The target is a CAP domain-containing protein from Sphingomonas.

Target sequence: MLARSARDWARYLARTGKFEHSPDSPWWSGPEGENLWAGTVNYYQPEAMVGLWASEKRAYKAGVFPNNSRTGRVEDVGHYTQLIWEKTGAVGCALERGRNEDFLVCRYTQAGNVLGERPI

Starting nanobody binder, numbered sequentially along its chain: QVQLVESGGGLAKPGGSLRLSCVATGTISSYKIMGWYRQAPGKDRELVAEITSDGSTNYADSVKGRFTISRDDAKNAVYLQMSDLKSEDTAVYYCNIQLFRRGGFGLRANAYWGQGTRVTVSS

Predicted structure:
Amino acid sequence: MLARSARDWARYLARTGKFEHSPDSPWWSGPEGENLWAGTVNYYQPEAMVGLWASEKRAYKAGVFPNNSRTGRVEDVGHYTQLIWEKTGAVGCALERGRNEDFLVCRYTQAGNVLGERPI
Amino acid sequence: QVQLVESGGGLAKPGGSLRLSCVATGTISSYKIMGWYRQAPGKDRELVAEITSDGSTNYADSVKGRFTISRDDAKNAVYLQMSDLKSEDTAVYYCNIQLFRRGGFGLRANAYWGQGTRVTVSS
């Protein structure tokens, strides 16, 4: 289920060239969490893509979401907070190739990045 | 959306020096990796040197101690000072830039290449 929903969205991004969260993975909280990555086609490997999300740890501080960034901007850590979200028990990912970019979509249940909750 | 213009290649004798320059124009993010790759005839393109926005550098083992990468953020330029040149340094040298952007939609990374500048080291 998660991998199929991730694939469907990644295919949409690849087909359209748009870079946006899916309608069924809304803003701060929703039924599924979603991490997105886009980059130059055939340049990056999946391990590097996930590594870039994980690198947000550098700016992460413990606390109540969305107050988890040393920079004051939750978007600087929001992929990392989903990666470490304690209540999240499942993940599904898909990588799809567009004209100019590769798109990685990962979907999470239970969704992370819930306002007023701690990631861990 | 980003253009890279290389200069400084040419012919050198063994033991000589060359300085490669690359200037990036267009929309340049503050977090980036700039570098030099090279491709000799019949070989795969290989990393020579790269420098990140925080100043960290990475060099291929074959050029350590002989080549120095540097940058000028005001000009969006990267330089490769090549010293003690050897015949095995003969290649087309390519400038590369990776631009990284974070936002509420996700993380985006784009890479661009220059057209290449030829370096020939011959006795």
């Amino acid at each position: 289920m998660l991998a199929r929903s991730a694939r469907d969205w990644a295919r949409y991004l690849a087909r359209t060239g748009k870079f946006e969260h899916s309608p069924d993975s809304p803003w701060w909280s929703g039924p599924e969490g979603e991490n997105l990555w886009a980059g130059t086609v055939n340049y990056y490997q999946p391990e590097a893509m996930v590594g870039l999300w994980a690198s947000e740890k550098r700016a992460y501080k413990a606390g109540v979401f969305p107050n988890n960034s040393r920079t004051g901007r939750v978007e600087d850590v929001g992929h990392y907070t989903q990666l470490i979200w304690e209540k999240t028990g499942a993940v599904g990912c898909a990588l799809e190739r567009g004209r100019n970019e590769d798109f990685l979509v990962c979907r999470y249940t239970q969704a992370g990045n819930v306002l007023g909750e701690r990631p861990i | 959306q980003v253009q890279l213009v290389e200069s400084g290649g040419g012919l050198a004798k063994p033991g000589g020096s060359l300085r490669l320059s690359c200037v990036a124009t267009g929309t340049i993010s503050s977090y980036k990796i700039m570098g030099w790759y090279r491709q000799a005839p019949g070989k795969d393109r290989e990393l020579v040197a790269e420098i990140t926005s925080d100043g960290s550098t990475n060099y291929a083992d074959s050029v350590k101690g002989r080549f120095t990468i540097s940058r000028d953020d005001a000009k969006n330029a990267v330089y490769l000072q090549m010293s003690d040149l050897k015949s095995e340094d003969t290649a087309v040298y390519y400038c590369n830039i990776q631009l990284f952007r974070r936002g509420g939609f996700g993380l985006r990374a784009n890479a661009y290449w220059g057209q290449g500048t030829r370096v020939t080291v011959s006795s």

All structures and binding outcomes are predictions from modeled complexes, not measurements.

## Mutant 1: A109S

In simulations of the complex, A109S is predicted to bind less favorably than the starting design. The replacement adds a hydroxyl to the binder's CDR3, but neither design docks reliably, so contacts cannot explain the loss. A109 stays.

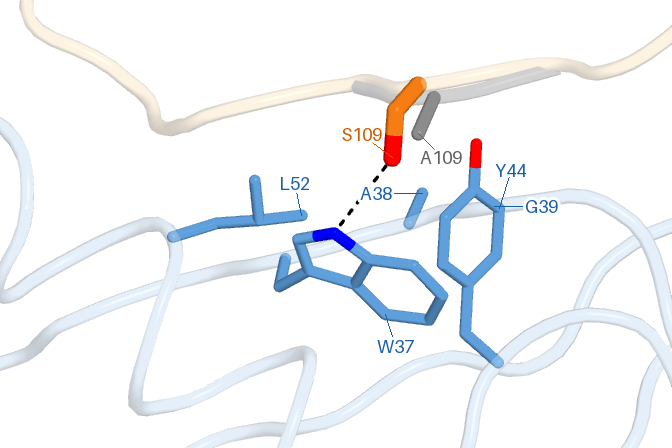
A109S, with the old side chain in gray, the new in orange, and target residues including W37 and Y44 in blue. Only one of the repeated predictions is pictured each time, with dashes for its possible hydrogen bonds; only those that persist from model to model count as bonds in the text.

## Mutant 2: F105E

The predicted outcome for F105E, relative to the starting design, is a gain. The binder now adopts a defined pose, with E105 in CDR3 resting against target F19 and its backbone hydrogen-bonding to target H21. The earlier pose is too uncertain to show why glutamate is preferred. F105E is carried forward.

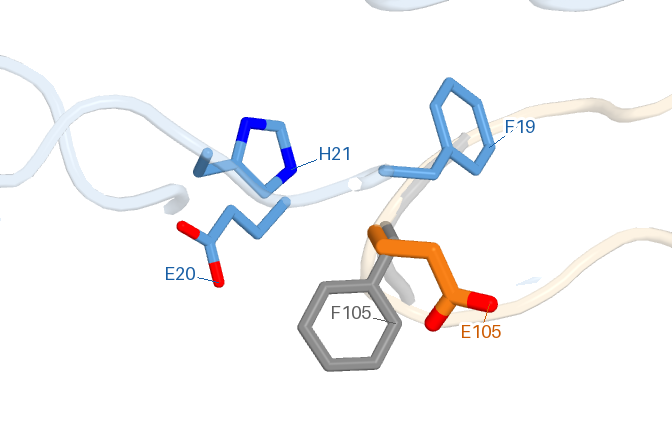
F105E with target F19, E20 and H21.

## Mutant 3: E105S/R108P/A109M

On this prediction, E105S/R108P/A109M would bind much more weakly than the best design so far. No reliable pose remains. Previously, binder R108 forms a salt bridge with target E101, and binder A109 pairs its backbone with target A38 and T40. Proline removes the charge and may distort this strand pairing, although the three effects cannot be separated. None is retained.

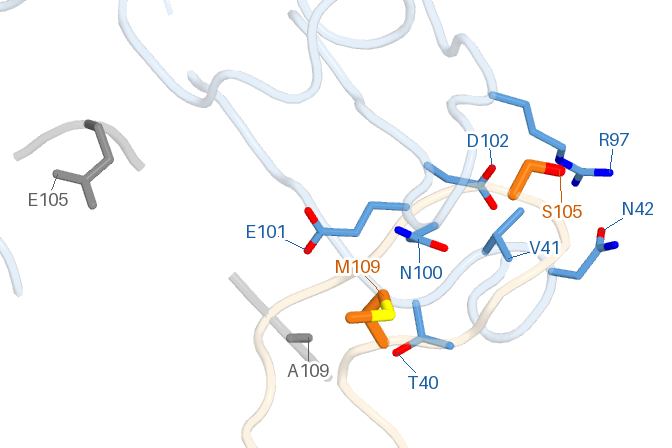
E105S and A109M overlaid on the earlier pose, with target residues including T40, N42 and E101.

## Mutant 4: F100I/N110H

In the modeled complex, F100I/N110H binds more favorably than the best design so far. Binder I100 contacts target L52, as phenylalanine does. Binder H110 preserves asparagine's hydrogen bond to target E101 and adds packing against target G39. The ring may cover this strand better, but neither replacement is tested alone. Both are carried forward.

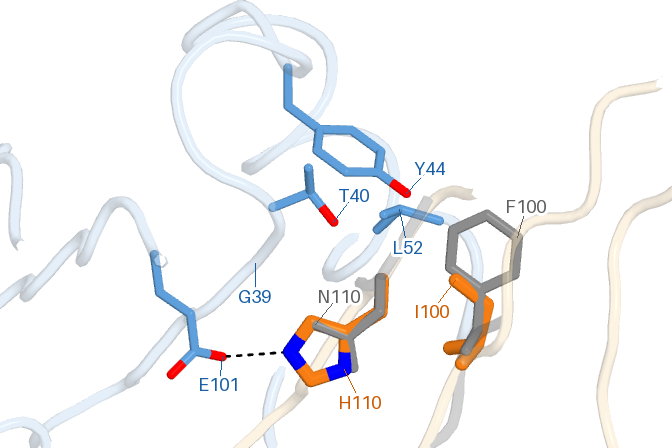
F100I/N110H with target G39, L52 and E101.

## Mutant 5: D54E/N96Y

The computed outcome for D54E/N96Y is a wash against the best design so far. In CDR2, the longer E54 keeps the salt bridge to target R58 and adds packing. In CDR3, Y96 trades asparagine's hydrogen bond to target Y43 for a glancing contact. The effects may be small or may cancel, and neither replacement is kept.

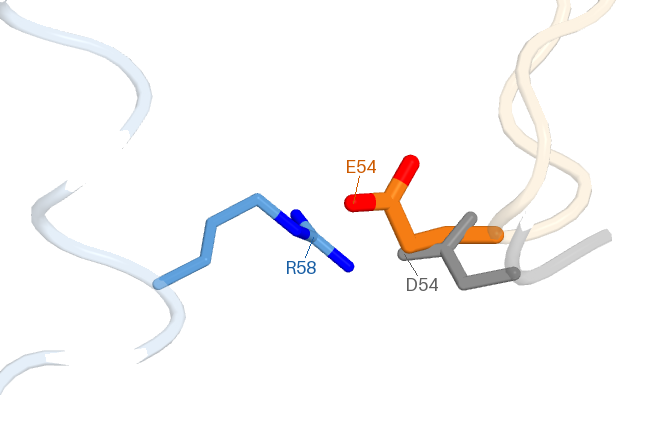
D54E with target R58.

## Mutant 6: G104D

G104D is predicted to leave binding about the same as in the best design so far. The binder's backbone hydrogen bond to target H21 persists, while the new carboxylate sits near the similarly charged target E75. There appears to be room for a side chain, but no benefit from an acid. G104 stays.

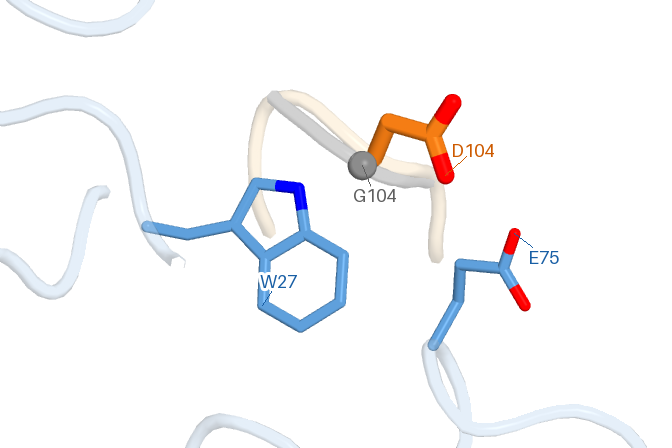
G104D with target W27 and E75.

## Mutant 7: G106S/L107T

In simulations, G106S/L107T is predicted to bind far less favorably than the best design so far. Binder L107 packs against target W37, L52 and W53, whereas T107 reaches only W37 of these. Binder S106 fits closer to target F19 and L36, and both new residues hydrogen-bond to target H79, but binder R102 loses contacts. The added polar bonds probably cannot repay the lost hydrophobic packing. The mutant is discarded.

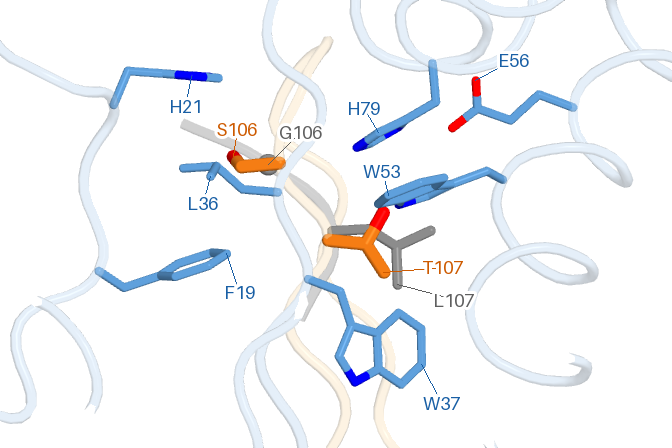
G106S/L107T with target F19, L36, W37, W53 and H79.

## Mutant 8: D54Y/G103V

The predicted outcome for D54Y/G103V is a large loss against the best design so far. Binder Y54 lies against target R58 but cannot form aspartate's salt bridge. Binder V103 gains packing with target F19, while neighboring R102 exchanges hydrogen bonds to target L52, S55 and R73 for bonds to D76. Lost charge, a reshaped CDR3 or both could be responsible. Neither replacement is kept.

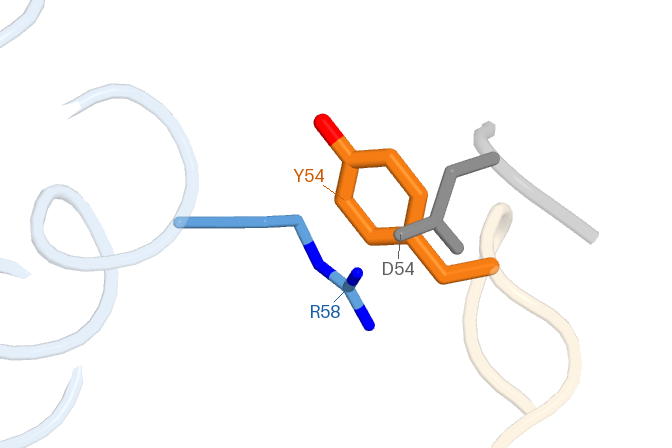
D54Y with target R58.

## Mutant 9: Y31D/S56R/G104R

On this prediction, Y31D/S56R/G104R would bind more strongly than the best design so far. Binder R104 keeps the backbone bond to target H21 and extends against target W27, W28 and E75, an aromatic and acidic patch suited to arginine. In CDR2, R56 gains packing with target R58 despite their like charges. In CDR1, D31 gives up tyrosine's marginal contact with R58. G104R is the likeliest contributor, though it is not isolated. All three are carried forward.

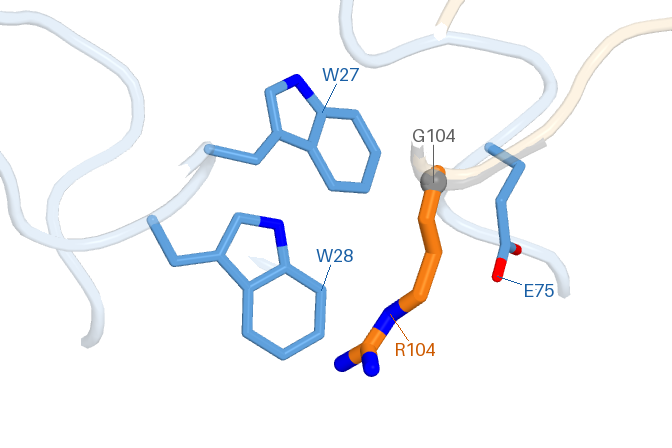
G104R with target W27, W28 and E75.

## Mutant 10: G103E

In the modeled complex, G103E binds about as favorably as the best design so far. Like glycine, binder E103 only grazes target E75 and H79, which may explain the tolerance. Binder E105 gains contact with target E20 without evident benefit. G103 stays.

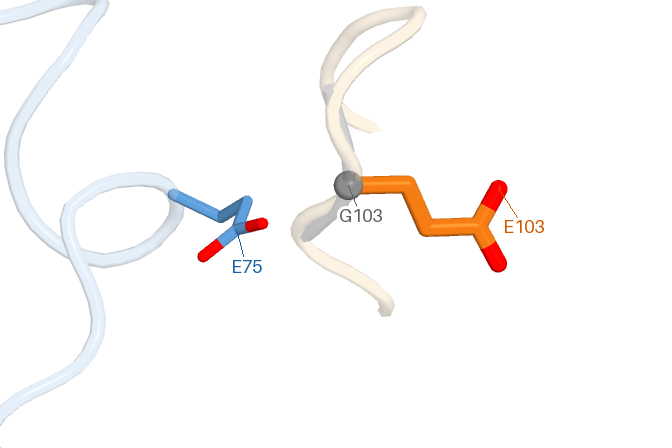
G103E with target E75.

## Mutant 11: R102H/L107Y/R108G

Against the best design so far, the computed outcome for R102H/L107Y/R108G is a large loss. Binder H102 hydrogen-bonds to target E56 but lacks arginine's salt bridge. Binder Y107 loses packing with target W37 and backbone pairing with L36. Binder G108 gives up target F19 and E101, although binder R101 takes over the salt bridge. Any of these losses may contribute, and the mutant is dropped.

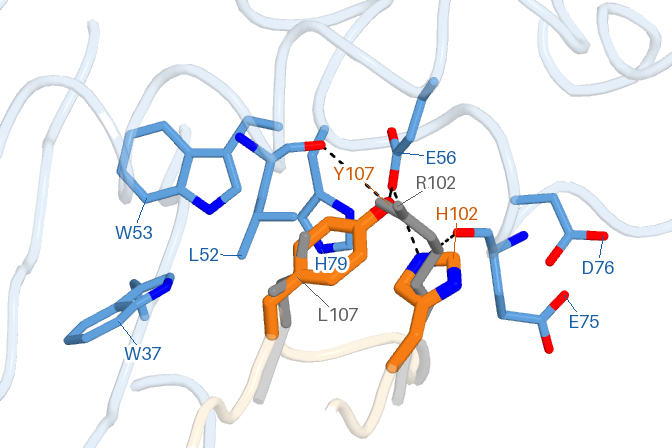
R102H and L107Y with target W37, L52, W53, E56 and D76.

## Mutant 12: H110Q/A111V

H110Q/A111V is expected to bind about as well as the best design so far. Binder Q110 loses histidine's hydrogen bond to target E101. The larger binder V111 extends its packing from target Y43 to T40 and Y44, and binder Y37 and Q98 gain hydrogen bonds to Y43. These changes may offset one another. Neither replacement is retained.

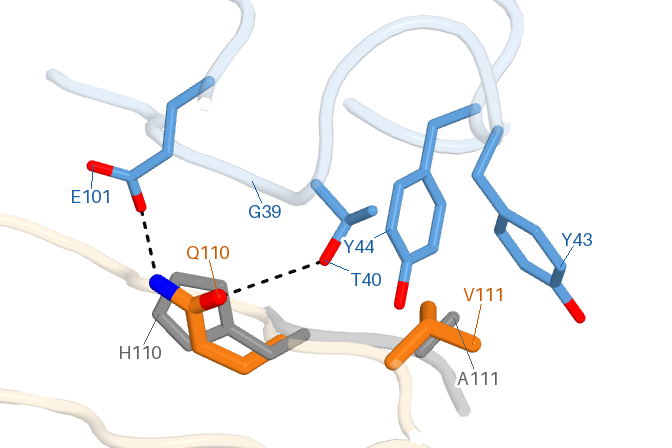
H110Q/A111V with target T40, Y43, Y44 and E101.

## Mutant 13: R56E/L107Y/A109L

In simulations, R56E/L107Y/A109L is predicted to bind less favorably than the best design so far. Glutamate at binder position 56 loses contact with target R58 despite their opposite charges. Binder Y107 gains a hydrogen bond to target E56 and binder L109 reaches target L52, but both leave target W37. Binder R102 also loses hydrogen bonds, suggesting that the bulkier residues shift the loop. The mutant is set aside.

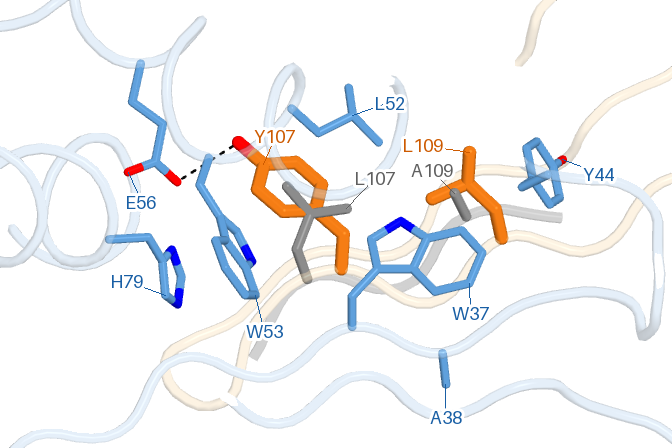
L107Y and A109L with target W37, Y44, L52 and E56.

## Mutant 14: R104M/L107Q

The predicted outcome for R104M/L107Q is a large loss relative to the best design so far. Binder M104 contacts target V74 and E75 but no longer covers W27 and W28. Binder Q107 leaves target W37 and hydrogen-bonds to target E56 and the L52 backbone, while binder R102 loses its own bond to that backbone. Reduced tryptophan packing at either position is a plausible cause. Neither replacement is kept.

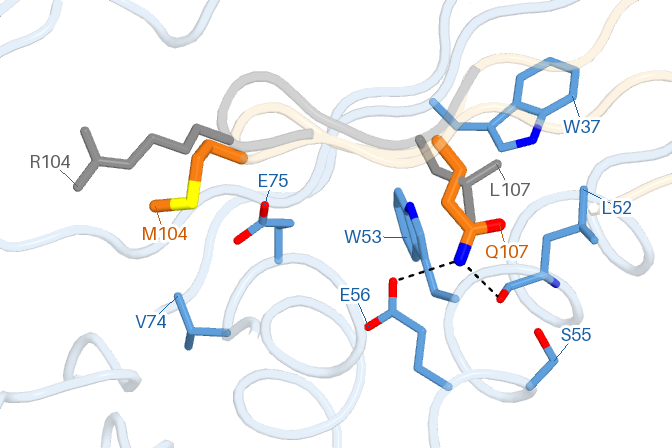
R104M/L107Q with target W37, L52, E56, V74 and E75.

## Mutant 15: L107Y

On this prediction, L107Y alone would weaken binding relative to the best design so far. Tyrosine keeps the backbone pairing with target L36 and A38 and hydrogen-bonds to target E56, but loses W37. Binder R102 again loses its bonds to target L52 and S55. Leucine appears to fit this hydrophobic site without disturbing R102, and it stays.

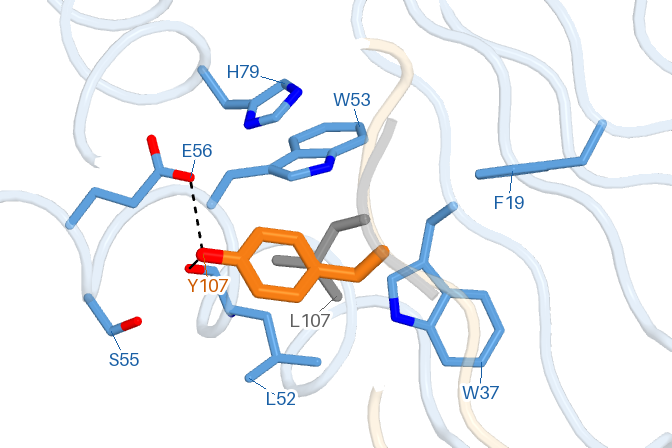
L107Y with target W37, L52, W53, S55 and E56.

## Mutant 16: R56Q

In the modeled complex, R56Q binds about as favorably as the best design so far. Glutamine removes both the packing and the charge repulsion with target R58, which now contacts binder D54. Arginine therefore seems dispensable here, consistent with G104R driving the gain in mutant 9. R56Q is not adopted.

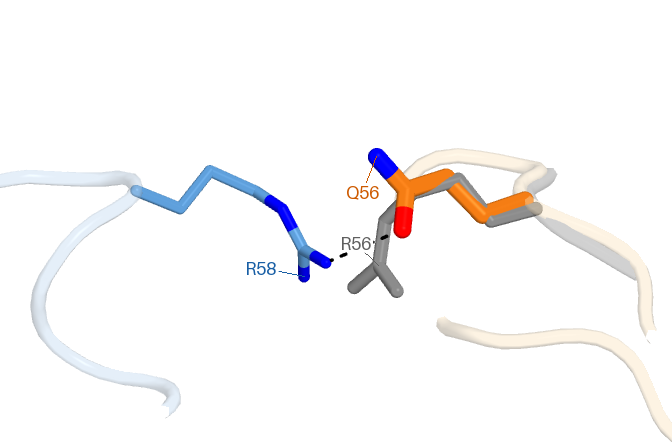
R56Q with target R58.

## Final design and target preferences

The best design overall is mutant 9, which carries Y31D/S56R/F100I/G104R/F105E/N110H. It is predicted to bind far better than the starting design, with moderate confidence in the interface.

Final sequence: QVQLVESGGGLAKPGGSLRLSCVATGTISSDKIMGWYRQAPGKDRELVAEITSDGRTNYADSVKGRFTISRDDAKNAVYLQMSDLKSEDTAVYYCNIQLIRRGREGLRAHAYWGQGTRVTVSS

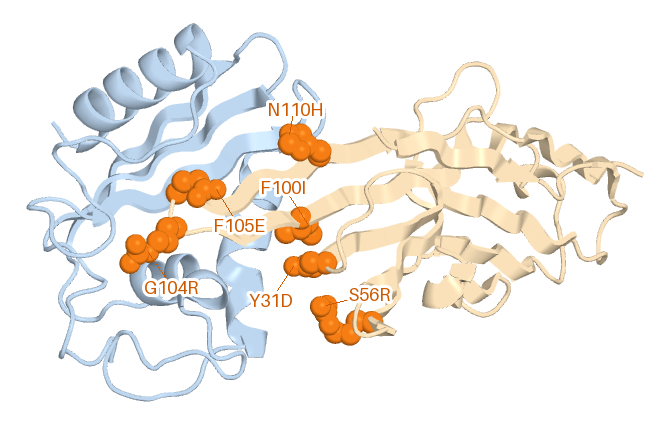
The final complex, with the target in pale blue, the binder in pale orange, and side chains that differ from the start as orange spheres.

The predictions favor an interface carried by CDR3, with binder positions 107 and 109 pairing their backbones with target L36, A38 and T40. Leucine is preferred at 107, where it alone among the residues tried contacts target W37, L52 and W53 together. Small alanine suits 109, and glutamate outperforms phenylalanine at 105. The favored binder also places R102 against target E56, R104 against target W27, W28 and E75, and R108 and H110 against target E101, although support for these comes from combined replacements.

Binder positions 56 and 103 tolerate glutamine and glutamate, respectively, without predicted gain. The models argue against polar or aromatic residues at 107, serine at 109, and combinations that remove R108 or displace R102, even when new hydrogen bonds form.